Side-chain swaps in a minibinder against a four helix bundle protein

The target is a four helix bundle protein from Flavobacteriales.

Target sequence: MASIKQLKKDINNTIGSFIEDIYIWEITHPRAEIKKSNILIDESLLLFDQLIKEINLFKIKKEKVHFKSIKQQLNDGINKMKKKLEKL

Starting binder sequence: SEDKLDRLMFLLIVIKFMLRQVPLEEEVKEIIKALAELKEKADNLTKEDIERIREVLEKADKIVKENPEKFTKREKELIEEAKEIAEEL

Modelled complex:
């Protein structure tokens, strides 16, 4: 419970930073296909919503393993999306 | 609710970055600065801060409507969602 605020901050900062990287990529690649980068933005917003939903489930279920799972989901999701961005 | 406030704070981050897609004239810089300041206050928002969020979002919406070619449909929807949440608070 004491770490829910920090987990929310980590989610906000990590996903926000990745969305910034997408916008920087778009500016530096004017010939690039914007639809693919928009898909990554949508995936980032979906990941945010999913992780917040998982936090709300934690409030109900109160499982410590759930915190570790949420951080792992954030890291895994970000890493997959970073690989997709590299292949644009 | 707490979920809506969390969503709003996230949307302020996204909108701040969206606005960098237009020329950074003084009005746009002031909007970006205001969004960043309000995000930093997330845990301690007053009624005055919520009203300022509404005002800043209206200004951001005006920039988006004046530069529609710079923003996707999704980005335009994000501004509308943020405005709706701010009205509900």
């Amino acid at each position: 419970m004491a770490s829910i605020k920090q987990l929310k901050k980590d989610i906000n900062n990590t996903i926000g930073s990745f969305i910034e990287d997408i916008y920087i990529w778009e500016i530096t690649h004017p010939r690039a296909e914007i639809k693919k980068s928009n898909i990554l933005i949508d995936e980032s917003l979906l990941l945010f919503d999913q992780l917040i939903k998982e936090i709300n489930l934690f409030k109900i279920k109160k499982e410590k393993v759930h915190f570790k799972s949420i951080k792992q989901q954030l890291n895994d999701g970000i890493n997959k999306m970073k690989k997709k961005l590299e292949k644009l | 609710s707490e979920d809506k406030l969390d969503r709003l704070m996230f949307l302020l981050i996204v909108i701040k970055f969206m606005l960098r897609q237009v020329p950074l004239e003084e009005e746009v810089k002031e909007i970006i600065k205001a969004l960043a300041e309000l995000k930093e206050k997330a845990d301690n928002l007053t009624k005055e801060d919520i009203e300022r969020i509404r005002e800043v979002l209206e200004k951001a919406d005006k920039i988006v409507k004046e530069n529609p070619e710079k923003f996707t449909k999704r980005e335009k929807e994000l501004i509308e969602e943020a405005k709706e949440i701010a009205e509900e608070l």

Every structure and outcome here reflects how a computer prediction sees the interface, and none comes from a laboratory measurement.

The first design makes the swap D6R in helix 1 of the binder, where D6 forms a salt bridge with target K8. It comes out behind in the prediction, so the starting binder remains the running best. The variant cannot be placed reliably on the target, which leaves its contacts unknown. Putting a positive charge opposite a lysine probably turns attraction into repulsion.

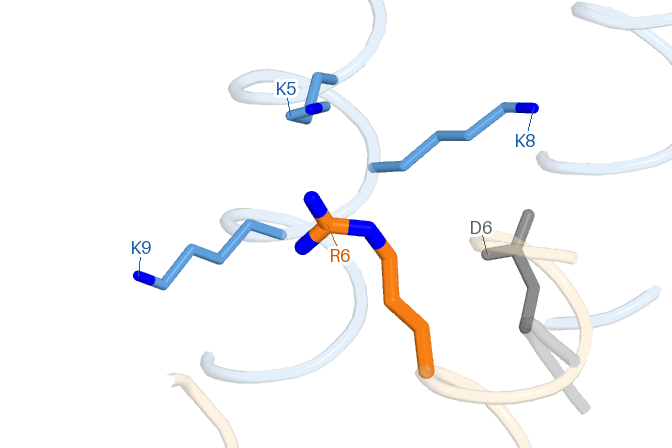
Binder swap D6R, with the old side chain in gray, the new one in orange, and target K5, K8 and K9 in blue. The close-ups each come from a single predicted structure, whose polar contacts are dashed; the text follows the consensus of the predictions, so the two can differ.

In binder helix 4, E75Q replaces a glutamate that rests against target Y23 and hydrogen bonds to it. The prediction is about level, and the swap is not kept. Q75 only grazes target N38, and binder Q21 also leaves Y23. Meanwhile binder F17 meets target I19, binder R20 meets Y23, and binder D43 pairs with target K9, which may offset the losses.

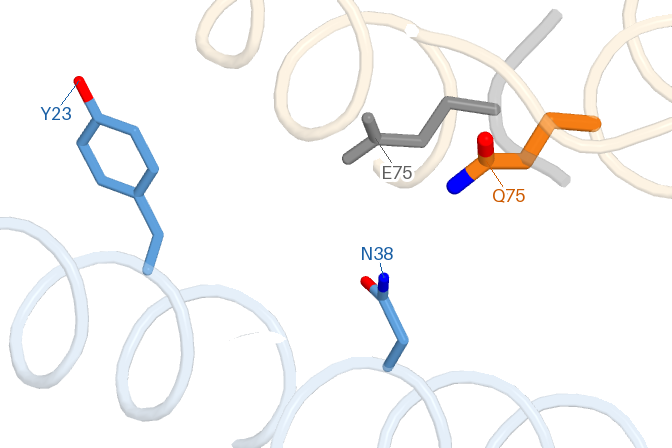
Binder swap E75Q beside target Y23 and N38.

The next design combines R20L in helix 1 with E75D. Binder R20 has no lasting contact with the target, while E75 has its hydrogen bond and packing with target Y23. The result is a large predicted gain, and this becomes the running best. L20 brushes target I27, and the shorter D75 keeps the hydrogen bond. Binder V14 now lies against target I19, and binder E2 and D6 reach target N56. Helix 1 seems to seat better, though neither swap can be credited alone.

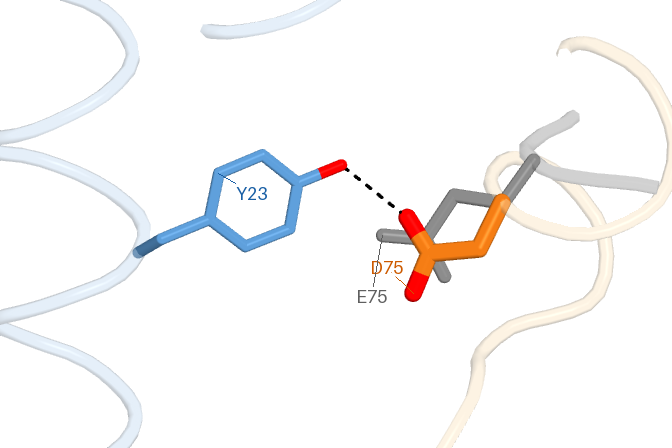
Binder swap E75D beside target Y23.

F17K and D43Y are made together. In the running best, binder F17 in helix 1 leans on target E20, and binder D43, in a loop, touches target K5. The pair brings a predicted loss and is dropped. K17 forms a salt bridge with E20 and touches target Y23, while Y43 stays against K5. Binder L20 gains contact with E20, and binder E2 leaves target N56. These contacts do not explain the loss, but they show that a new salt bridge need not improve a design.

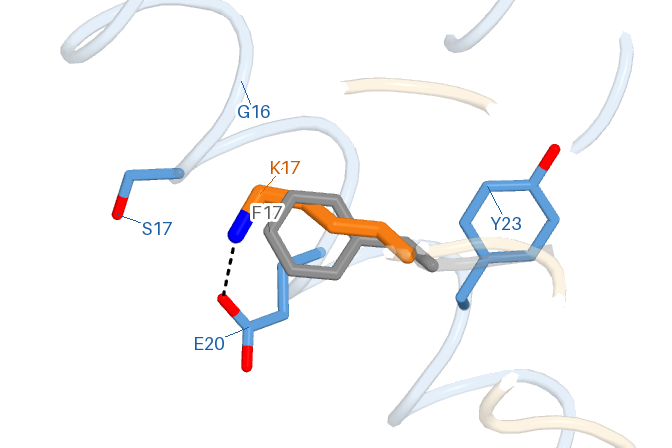
Binder swap F17K among target G16, S17, E20 and Y23.

F17A, on its own, trims the binder ring that leans on target E20 to a methyl group. This design comes out ahead in the prediction and takes over as the running best. A17 fits against target E20 and Y23, binder I13 settles on target G16, and binder L20 on target I24. Binder E2 and D6 let go of target N56, and D6 also leaves target I52. A small side chain here probably lets the middle of helix 1 draw closer to the target.

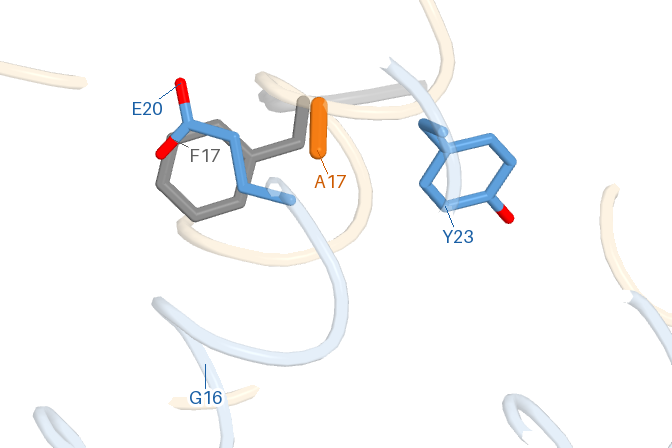
Binder swap F17A with target G16, E20 and Y23.

In helix 4, L78I alters a binder leucine in light contact with target L45. The prediction hardly moves, and the leucine stays. Isoleucine makes the same glancing contact, which suggests that the fit is too loose for the position of the branch to matter.

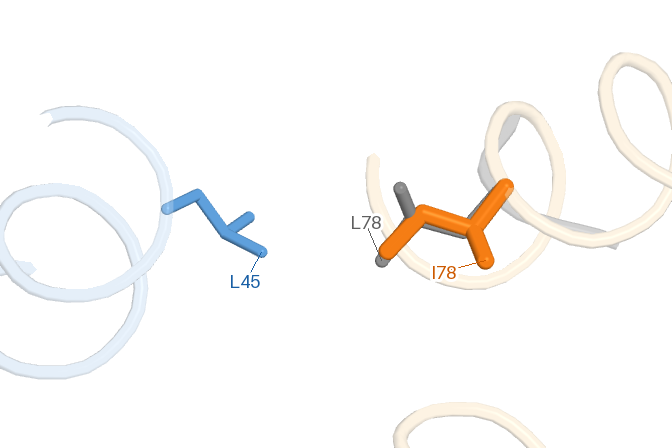
Binder swap L78I next to target L45.

The neighboring swap I79V shortens a binder residue that has no stable partner on the target. It finishes about even with the running best and is not carried forward. Valine is no more engaged, so the missing carbon appears to matter little to the interface.

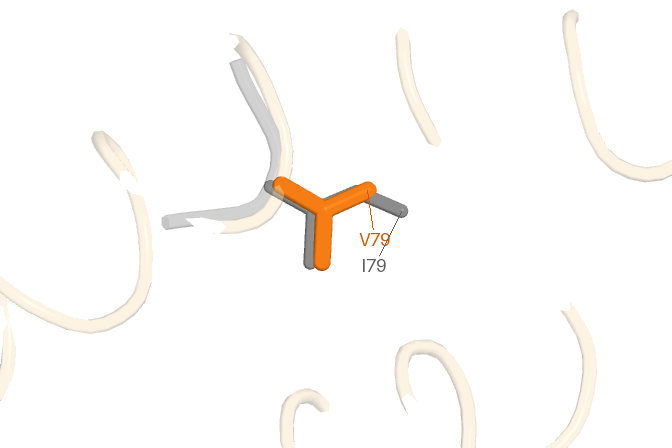
Binder swap I79V, with no target residue near enough to draw.

Another design pairs D3E in helix 1 with E87K in helix 4. Binder D3 hydrogen bonds to target N56, whereas binder E87 makes no regular contact. There is no clear predicted change, and neither swap is retained. E3 preserves the hydrogen bond, and K87 finds no partner. The bond apparently tolerates a longer acid, and the charge reversal probably lies too far from the target to count.

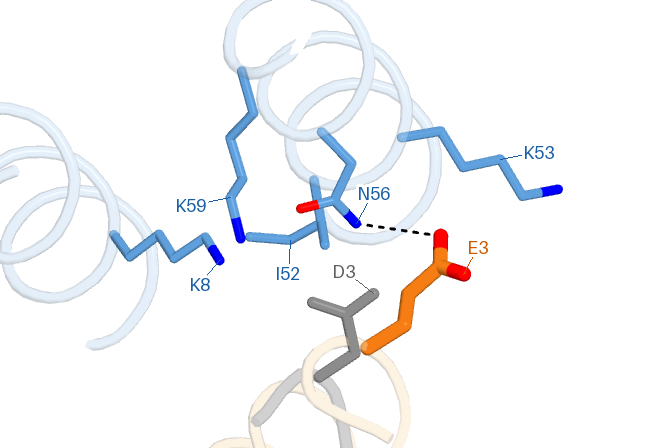
Binder swap D3E with target K8, I52, K53, N56 and K59.

R7E and A17Y both change binder helix 1, where R7 forms a salt bridge with target D49 and A17 sits against target E20 and Y23. The design comes out far behind in the prediction and is set aside. E7 has no lasting contact, and Y17 touches E20 but not Y23. Binder L20 loses target I24, and binder R74 loses target N38 and I41. The ring may wedge the helices apart, although this design cannot separate that effect from the charge reversal.

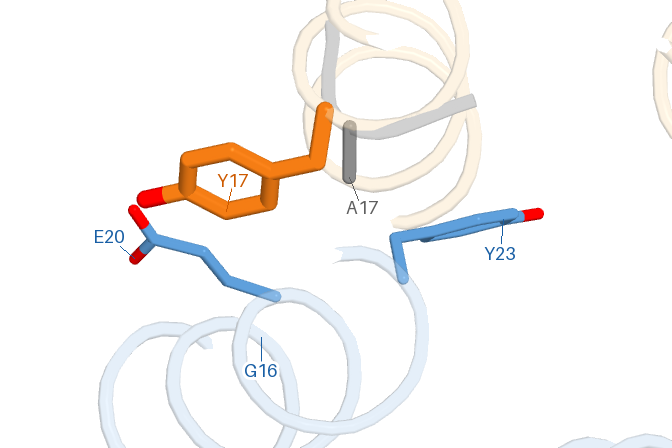
Binder swap A17Y with target G16, E20 and Y23.

D75Y puts an aromatic ring in place of the binder aspartate that touches and hydrogen bonds to target Y23. A large predicted loss follows, so D75 stays. Y75 still makes both kinds of contact with Y23, but binder L20 comes away from target I24 and binder R74 from target I41. Tyrosine is bulkier than the aspartate, glutamate and glutamine seen here, and it likely holds its own partner at the expense of the surrounding fit.

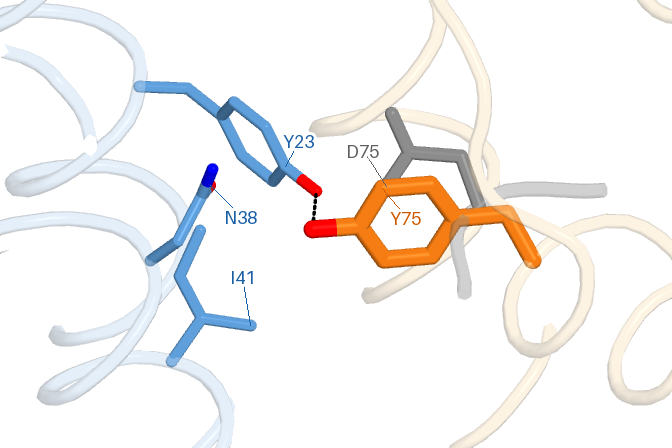
Binder swap D75Y near target Y23, N38 and I41.

F10Y adds a hydroxyl to the binder's helix 1 phenylalanine, which nestles among target N12, I15, I19, L45 and F48. In the prediction it falls far behind the running best and is discarded. Y10 touches the same residues, so the contacts alone give no explanation. A plausible reason is that the pocket is mostly hydrophobic, and a hydroxyl buried there gives up water without a good hydrogen bond in return.

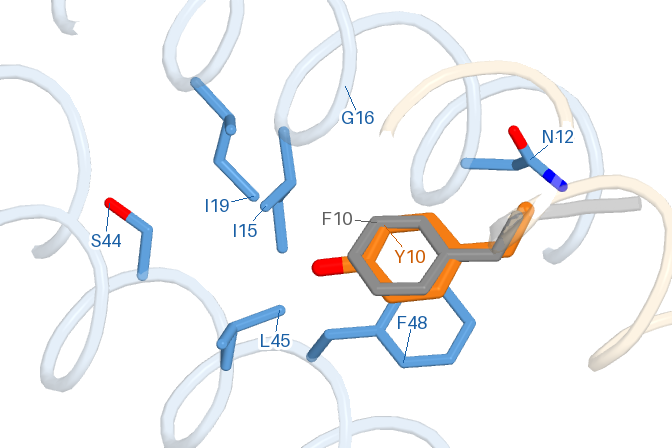
Binder swap F10Y amid target N12, I15, I19, L45 and F48.

The next design couples E2D with A17Y. Binder E2, at the start of helix 1, forms salt bridges with target K8 and K59, and binder A17 lies against target E20 and Y23. The predicted loss is large, and the running best stands. D2 lacks those bridges and only skims target N56. Y17 again misses Y23, and binder L20 again loses target I24. The repeated pattern points toward bulk at position 17, though the shorter acid may contribute.

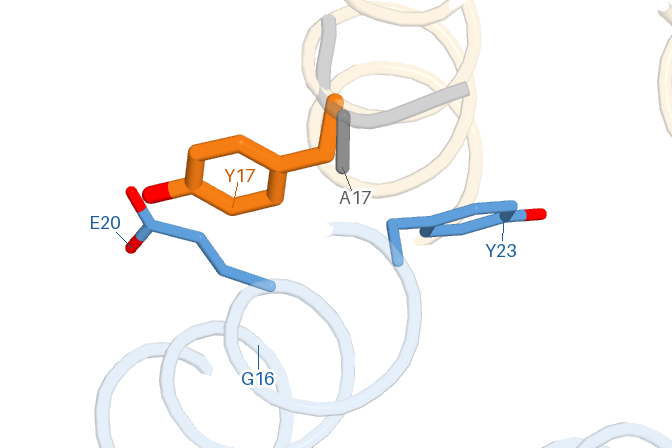
Binder swap A17Y alongside target G16, E20 and Y23.

R7E is then combined with L20R, changing the binder arginine that pairs with target D49 and the binder leucine that rests on target I24. The prediction is essentially unchanged, and neither swap is adopted. E7 has no stable partner, R20 forms a salt bridge with target E20, and binder D3 gains one with target K59. Binder D75 loses its packing against target Y23. The swaps may offset each other, but the result adds to the suspicion that A17Y drives the loss when paired with R7E.

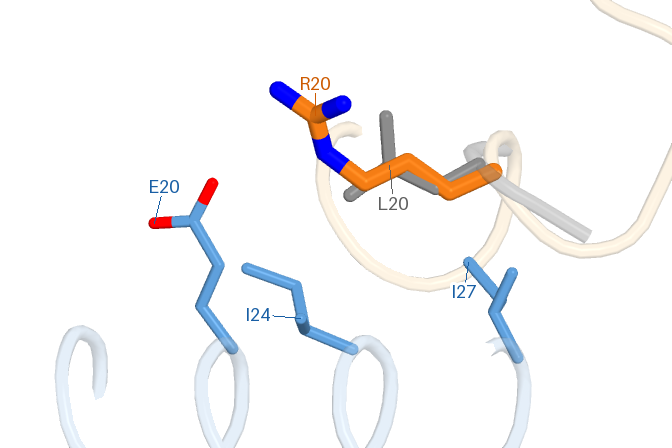
Binder swap L20R with target E20, I24 and I27.

A60V enlarges an alanine in binder helix 3 that does not engage the target. The design roughly ties with the running best in the prediction, and the alanine remains. Valine makes no lasting contact either, so the interface is presumably indifferent to this modest change.

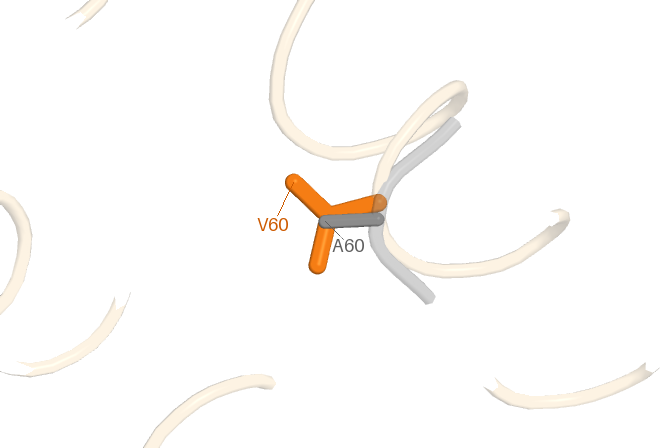
Binder swap A60V, with no target residue within drawing distance.

R7D exchanges the binder arginine that bridges to target D49 for a short acid. It yields a predicted gain and becomes the running best. D7 just reaches target F48, while binder D3 forms a salt bridge with target K59. Removing the long arginine may let this end of helix 1 settle differently. However, the same D3 bridge appears without a gain when R7E accompanies L20R, so the contacts explain the result only in part.

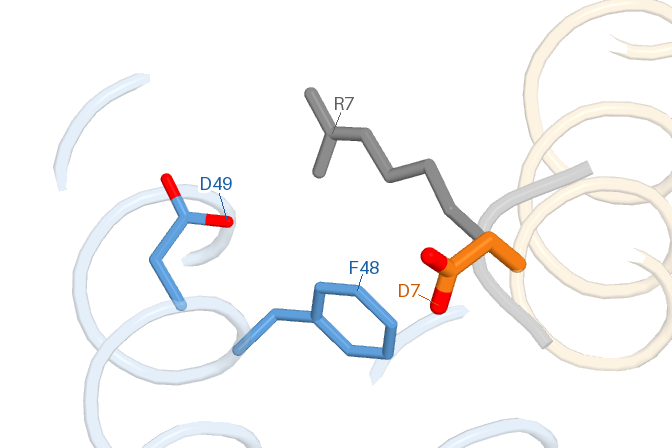
Binder swap R7D beside target F48 and D49.

K16I places a hydrophobic side chain where the binder's helix 1 lysine forms a salt bridge with target E20. The design comes out far behind in the prediction, and the lysine is kept. I16 finds no regular partner, and binder K39 in helix 2 loses its hydrogen bond to target N13. The charge pair probably helps hold the binder in position, a job that isoleucine has neither the reach nor the charge to do.

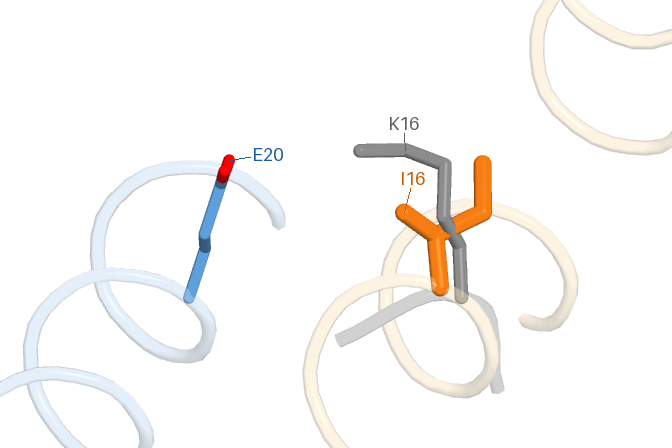
Binder swap K16I opposite target E20.

The best design overall carries R7D, F17A, R20L and E75D, and it comes out far ahead of the starting binder in the prediction.

Final binder sequence: SEDKLDDLMFLLIVIKAMLLQVPLEEEVKEIIKALAELKEKADNLTKEDIERIREVLEKADKIVKENPEKFTKRDKELIEEAKEIAEEL

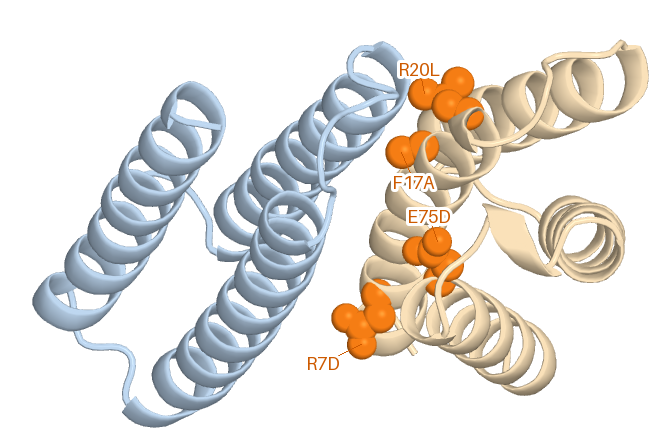
The whole final complex, with the target in pale blue, the binder in pale orange, and side chains that differ from the start as orange spheres.

Against this target, the predictions favor a binder whose helix 1 lies close along the surface. Binder F10 fills the largely hydrophobic patch around target I15, L45 and F48, and does much better without a hydroxyl. Binder I13 and V14 continue the packing over target G16 and I19. Alanine is preferred at binder position 17, facing target E20 and Y23, where designs with a ring or a lysine fare worse. Binder L20 covers target I24, though no design isolates its benefit.

Around this core, the predictions favor an acid at binder position 6 for target K8 and a lysine at position 16 for target E20. On helix 4, the compact binder D75 hydrogen bonds to target Y23, while the untested binder R74 spans target Y23, N38, I41, D42 and L45. At binder position 7, aspartate is preferred to arginine even at the cost of a salt bridge, and conservative swaps at positions 60, 78 and 79 make little difference. The changes to avoid in the binder are a positive charge at 6, a hydroxyl on the ring at 10, loss of the charge at 16, and aromatic bulk at 17 or 75.